# A helical minibinder for a Streptomyces AP2 domain-containing protein

A tyrosine stands out on one helix of the target, an AP2 domain-containing protein from Streptomyces, with an exposed strand edge on one side and nonpolar helical side chains on the other. The binder addresses this site with two helices joined by a loop.

Target sequence: MVGVEQVTNNETRRYELGDPNQECRYPVRFNGLHIGRIYRWHGVWYAVPAGQNEEIRVAAGSVGKELAAGYLVAMYELRQITPQNSEEDQETAPRELVGPVPLLHPRMPATPRNTEAARKAMDGLAEFLWTPLGGYPGADNPWFLRCQLCGWQGPRYWSHLRGRNGNPPSTFRHPGCLDADKVRAAIAVYGK

Starting binder, 63 residues: MSEEEKEKKKRRKLILANINYVISSAANHVATIRESDDVDPKFSKRALKGYIKRLKELVDEIQ

This is the structural model for those sequences.
């Protein structure tokens, strides 16, 4: 009886990607069901099937996002993922924080070096009028932040915000924010 | 043809359609990972084993 009555629809196998949570993990839905999460860490996309703790390293680069989500769809269609109902997807919508933000992202080892780096990053972030909504993930990993100029929330990279490789800090904040001239006027670090 | 025979034929057609879908999906997956140098080979192996497992199940259900 298993599988006989279940013809997979090939025409609309597109998944839906929800907003990231405070750890920058994106829920994946297929046919209204939560089938897992994907996230990026050190340039590599990972997939986490629903109801499982294993984090599957998929691929680096821009294609890795599609491959990670596509893997979850494929495994669901192959009956290797037990989906969860859509109510759990509601928890990934950005909202006001309840309680203190941790100093370090859960994937960051709690060493004195990382603790020091996180404190410096938090201080620097405040100078650029960003509010952390999740723990510090390192300069080259996505950090869930709120823009104090317009209230936008989402992942940004500390290495891009602070400036790197001889380049000054970018006045680009996020899509739809203030123009560069207005950013310079609003943020003392740029005004000199 | 008896009602049982019609139902058996219908089920056989559905199994074959599912087999075709799994084969096509596996082929697309292979084509995609061949075009990327950054795909983790452990991921490729895990994904392909999933397709193989499903195909074996479907073939075993052919009546």

All structures and changes in binding described here are computed, not measured. Each candidate is built on, and compared with, the best design so far, called the template. Mutations always refer to the binder.

## The two helices

Candidate 1 combines Y21Q, G50N and Y51W. The binder's Tyr21 lies against the target's Thr8, Asn10 and Arg13 and hydrogen-bonds to Arg13 and Glu77. The Gly50 backbone bonds to target Gln80, and Tyr51 rests on target Leu78. Predicted binding is weaker, and the starting design remains the template. No reliable pose emerges, and the loss cannot be assigned to any one mutation.

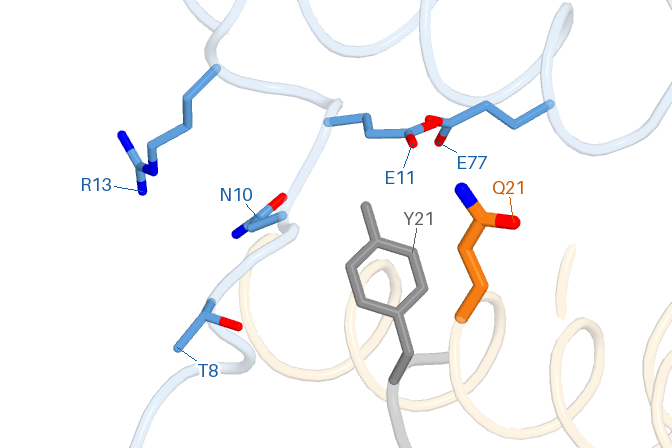
Y21Q with target Thr8, Asn10, Glu11, Arg13 and Glu77; close-ups show the old side chain in gray, the new one in orange and target residues in blue. Here and below, any dashes link polar atoms that lie close in one sampled model; the discussion ignores those that don't recur across predictions.

Candidate 2 carries A47L in helix 2, where the alanine touches the target's Tyr71. The modelled interaction gets much stronger, and this design becomes the template. Leucine keeps that contact, probably covering more of the ring than a methyl group can. Elsewhere, binder His29 meets target Gly70, while Asp38 stops packing against target Ala60.

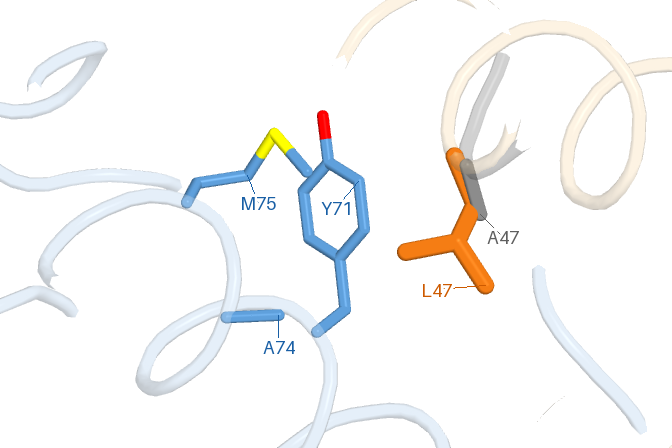
A47L with target Tyr71, Ala74 and Met75.

Candidate 3, T32Q, replaces a helix 1 threonine that leans on the target's Leu67. Predicted binding is essentially unchanged, so the template stays. Glutamine reaches the same leucine, which suggests that either side chain serves, although the contact between binder His29 and target Gly70 disappears.

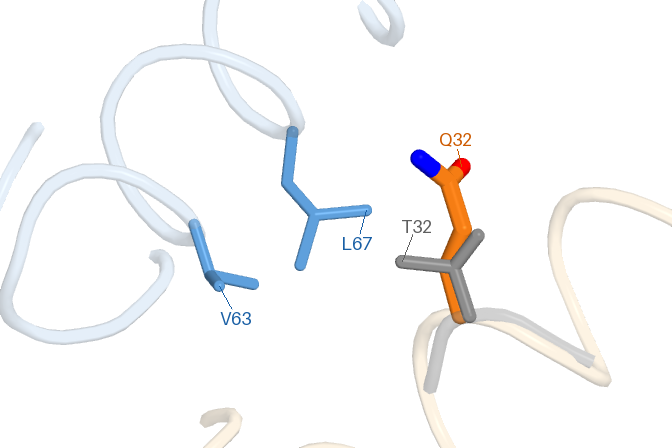
T32Q with target Val63 and Leu67.

## The strand edge and the connecting loop

Candidate 4 brings together N28I, H29F and F43S. Asn28 has no lasting contact, His29 touches the target's Gly70, and Phe43 sits among the target's Ile56, Val58, Leu67 and Tyr71. Predicted binding is stronger, and all three mutations are carried forward.

Ile28 only grazes target Asn10, and Phe29 has no consistent partner. Ser43 hydrogen-bonds to the backbone of target Arg57, while lying against Tyr71 and bonding to it through its own backbone. In the loop, Asp38 gains packing and a backbone hydrogen bond with target Ala60, and Asp40 packs against target Val58. Binder Val22, Thr32 and Gly50 lose their contacts with Leu78, Leu67 and Gln80, respectively. A small polar residue may let the loop settle against the strand, but this candidate does not isolate the serine's contribution.

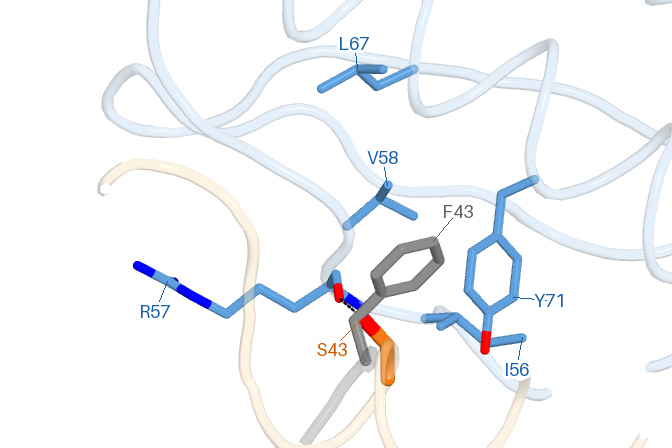
F43S with target Ile56, Arg57, Val58, Leu67 and Tyr71.

Candidate 5 introduces D40P. The loop aspartate packs against the target's Arg57 and Val58, forming a salt bridge with the former and a backbone hydrogen bond with the latter. The modelled interaction becomes far weaker, and the mutation is dropped. Proline keeps the packing, but it has neither a charge nor an amide hydrogen, which likely explains why both polar links vanish. Binder Asp38 also loses its backbone bond to Ala60, and Arg46 leaves target Ile56.

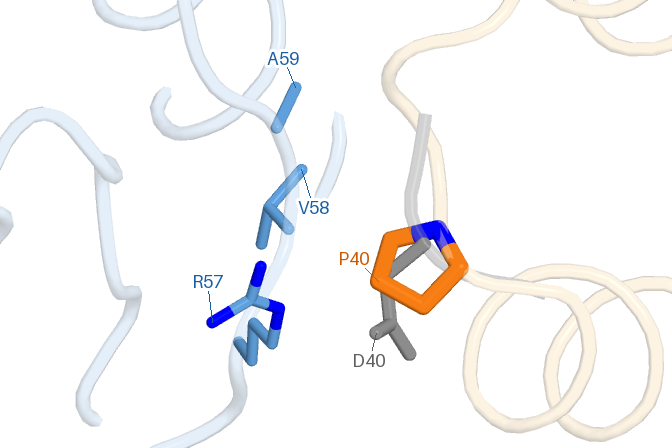
D40P with target Arg57, Val58 and Ala59.

## Helix 1 and the target's N-terminus

Candidate 6 is N18L. In the template, Asn18 only brushes the target's Val4, Gln6 and Val7. Predicted binding holds about level, and asparagine stays. Leucine finds no stable partner, so there seems to be little for a nonpolar group to gain here.

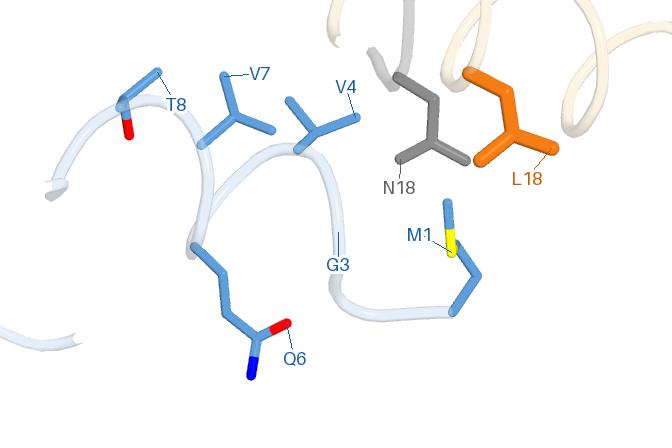
N18L with target Met1, Gly3, Val4, Gln6, Val7 and Thr8.

Candidate 7, N18F, replaces the same lightly engaged asparagine. Predicted binding is much weaker, and the template is kept. Phenylalanine makes no lasting contact, while binder Tyr21 loses its packing and hydrogen bond with target Glu77, and Arg46 loses target Ile56. The rigid ring may shift how the binder sits, though its own contacts do not explain the result.

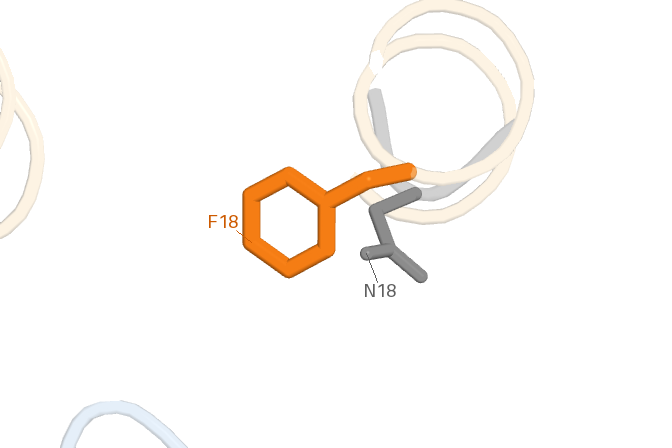
N18F, with the old binder laid onto the new pose and no target residue near enough to be drawn.

Candidate 8 makes R11H, at an arginine that now just skims the target's Val4. The modelled interaction scarcely changes, and Arg11 is retained. Histidine has no regular contact, consistent with a position at the margin of the interface.

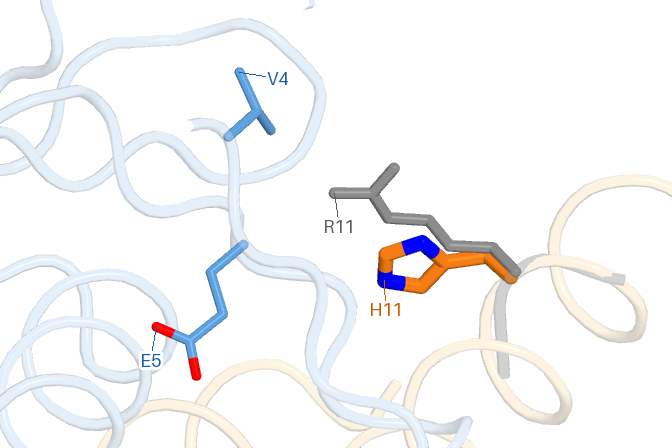
R11H with target Val4 and Glu5.

Candidate 9, N18R, again alters the asparagine beside the target's Val4, Gln6 and Val7. There is no appreciable change in predicted binding, nor any change of template. Arginine finds no steady partner, although binder Thr32 regains target Leu67. Tolerance of this long, flexible side chain suggests that size alone is not the difficulty with phenylalanine.

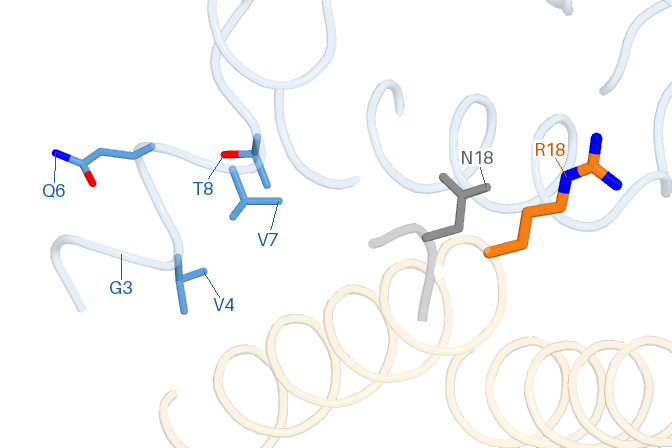
N18R with target Gly3, Val4, Gln6, Val7 and Thr8.

## Helix 2 and the surface around target Tyr71

Candidate 10 combines V39L, S43F and L47M. Val39 lightly touches the target's Val58, Ala59 and Leu67, Ser43 bonds to its Arg57 backbone and Tyr71, and Leu47 covers its Tyr71 and Ala74. The modelled interaction weakens sharply, and none of the mutations is kept. Leu39 now meets Tyr71, Phe43 lies on Ile56, Tyr71 and Met75, and Met47 moves off Tyr71 to Ala74, Met75 and Leu78. The hydrogen bonds at position 43 are gone, as is the packing of binder Asp40 on Val58. The new nonpolar contacts apparently fail to make up for these losses, though the three effects cannot be separated.

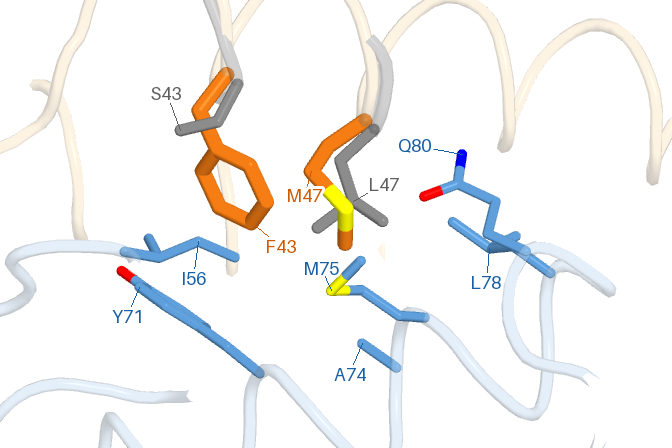
S43F and L47M with target Ile56, Tyr71, Ala74, Met75, Leu78 and Gln80, the old binder laid onto the new pose.

Candidate 11 carries R46W. The arginine forms a salt bridge with the target's Glu54 and lies along its Ile56. Predicted binding is weaker, so Arg46 stays. Tryptophan touches only Glu54, and a neutral ring is presumably a poor substitute for a positive charge beside that carboxylate.

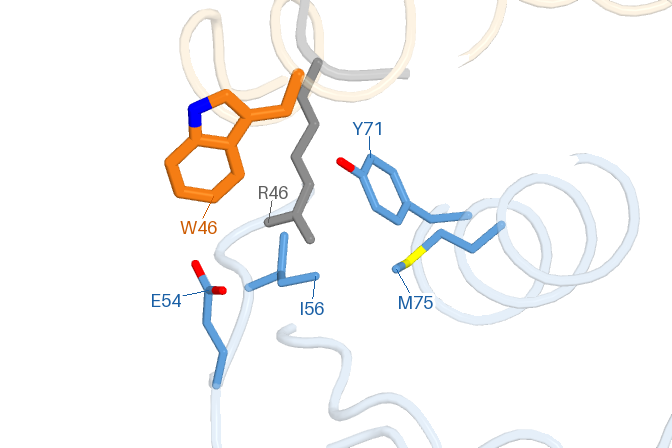
R46W with target Glu54, Ile56, Tyr71 and Met75.

Candidate 12 joins Y21D, L47Y and R54H. Tyr21 contacts the target's Thr8 and Asn9 and hydrogen-bonds to its Arg13 and Glu77. Leu47 rests on target Tyr71 and Ala74, and Arg54 on target Leu78 and the like-charged Arg79. Predicted binding falls steeply, leaving the template in place, and the pose is uncertain. An aspartate near Glu77 or a large ring at position 47 could each be responsible, but neither is tested alone here.

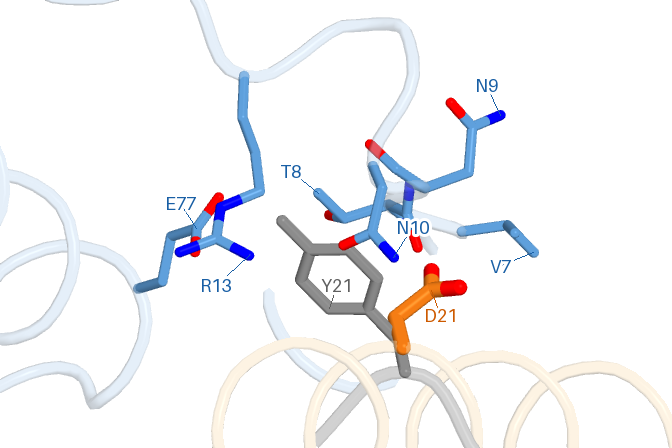
Y21D with target Val7, Thr8, Asn9, Asn10, Arg13 and Glu77, the variant laid onto the earlier design's pose.

Candidate 13, S43I, replaces the serine that links the target's Arg57 backbone and Tyr71. The modelled interaction is far weaker, and serine is retained. No dependable pose is found. Isoleucine lacks the hydroxyl and branches close to the backbone, so it may both forfeit a hydrogen bond and crowd the strand.

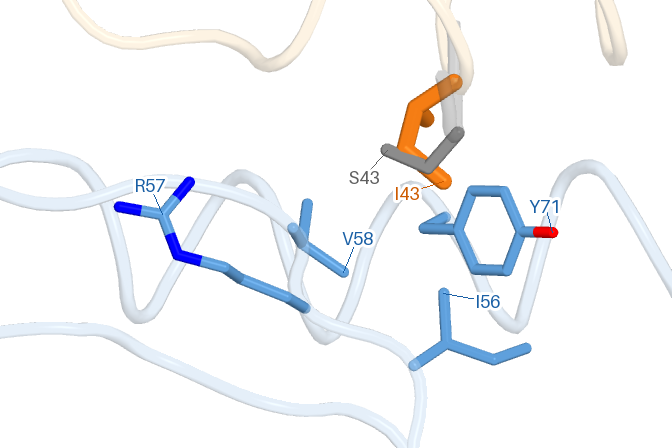
S43I with target Ile56, Arg57, Val58 and Tyr71.

Candidate 14 makes V39M, at the loop valine that grazes the target's Val58, Ala59 and Leu67. Predicted binding stays about the same, and so does the template. Methionine packs more fully against Val58 and Leu67, but this extra contact seems to add little.

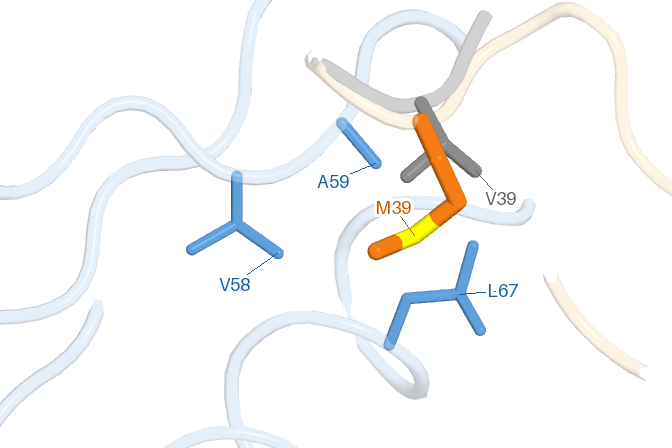
V39M with target Val58, Ala59 and Leu67.

Candidate 15 combines S43A, L47A and Q63E. Ser43 and Leu47 both contact the target's Tyr71, and also reach its Arg57 backbone and Ala74, respectively; the terminal Gln63 has no steady partner. Much weaker binding is predicted, and the mutations are set aside. Both alanines still touch Tyr71, and Ala43 keeps its backbone bond there, but the links to Arg57 and Ala74 are lost, along with the packing of binder Arg46 on Ile56. Glu63 stays unengaged, while binder Ser25 and Phe29 pick up target Glu77 and Tyr71. The two truncations are the likely cause, in unknown proportion.

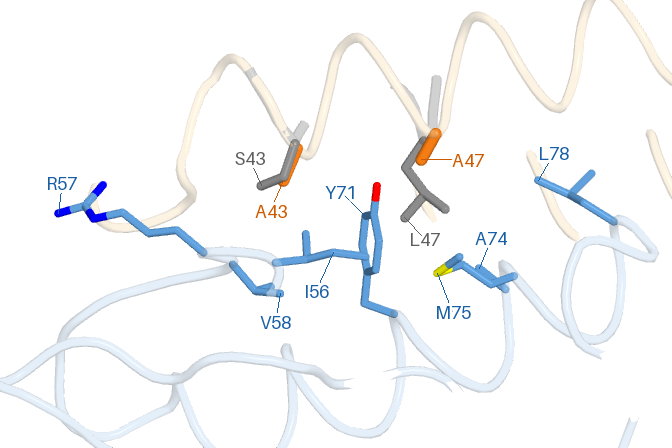
S43A and L47A with target Ile56, Arg57, Val58, Tyr71, Ala74, Met75 and Leu78.

Candidate 16, L47F, changes only the leucine lying on the target's Tyr71 and Ala74. The modelled interaction gets much weaker, and Leu47 stays. Without a trustworthy pose the reason is unclear, but a broad, rigid ring may not fit the space that leucine fills.

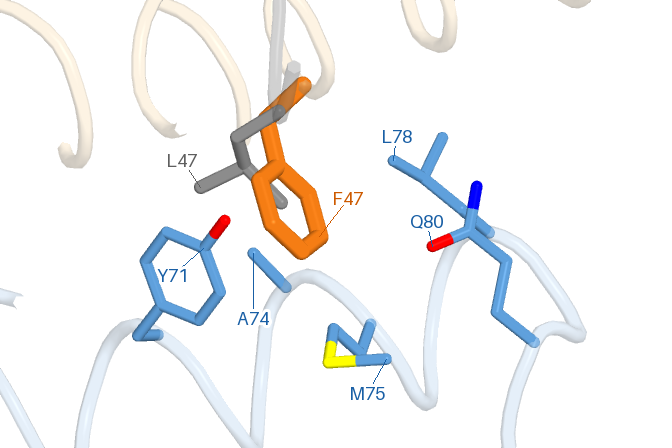
L47F with target Tyr71, Ala74, Met75, Leu78 and Gln80.

Candidate 17 carries D38L, L47E and E61F. Asp38 packs against the target's Ala60 and pairs with its backbone, Leu47 covers target Tyr71 and Ala74, and Glu61 makes no lasting contact. Predicted binding is far weaker, and the template stands. The binder has no well-defined placement. Burying a carboxylate at position 47 is a plausible cost, although the other mutations may contribute.

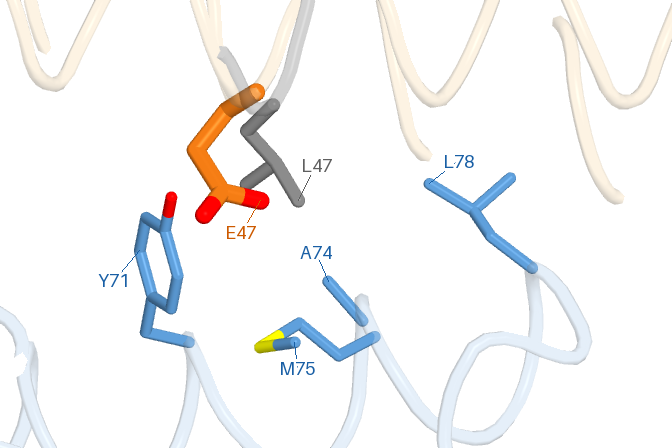
L47E with target Tyr71, Ala74, Met75 and Leu78, the variant laid onto the earlier design's pose.

## The interface as a whole

The best design is candidate 4, which adds N28I, H29F and F43S to A47L. Its interface is modelled with confidence, and its predicted binding is much stronger than that of the starting design.

Final sequence: MSEEEKEKKKRRKLILANINYVISSAAIFVATIRESDDVDPKSSKRLLKGYIKRLKELVDEIQ

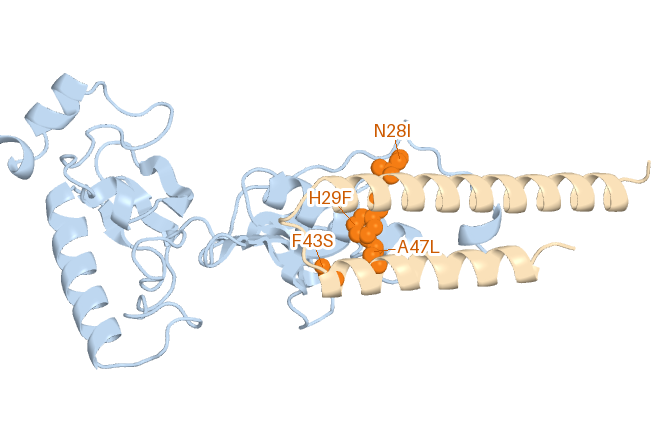
The final complex, with the target in pale blue, the binder in pale orange and the side chains that differ from the start as orange spheres.

The predictions favor a medium-sized aliphatic side chain at binder position 47, with leucine covering the target's Tyr71 and Ala74. At position 43 they favor a small hydroxyl-bearing residue that can reach the target's strand backbone. The loop is best left with its backbone bonds from Asp38 and Asp40 to target Ala60 and Val58. Complementary charges flank this region, with binder Asp40 facing Arg57 and binder Arg46 facing Glu54.

The binder's Tyr21, bonded to target Arg13 and Glu77, and its Tyr51 and Arg54, resting on target Leu78, also look worth keeping, though they are changed only in combinations. Positions 11, 32 and 39 tolerate the single substitutions tried, and position 18 accepts leucine or arginine. The predictions disfavor proline at 40, isoleucine at 43, tryptophan at 46, alanine or phenylalanine at 47, and phenylalanine at 18.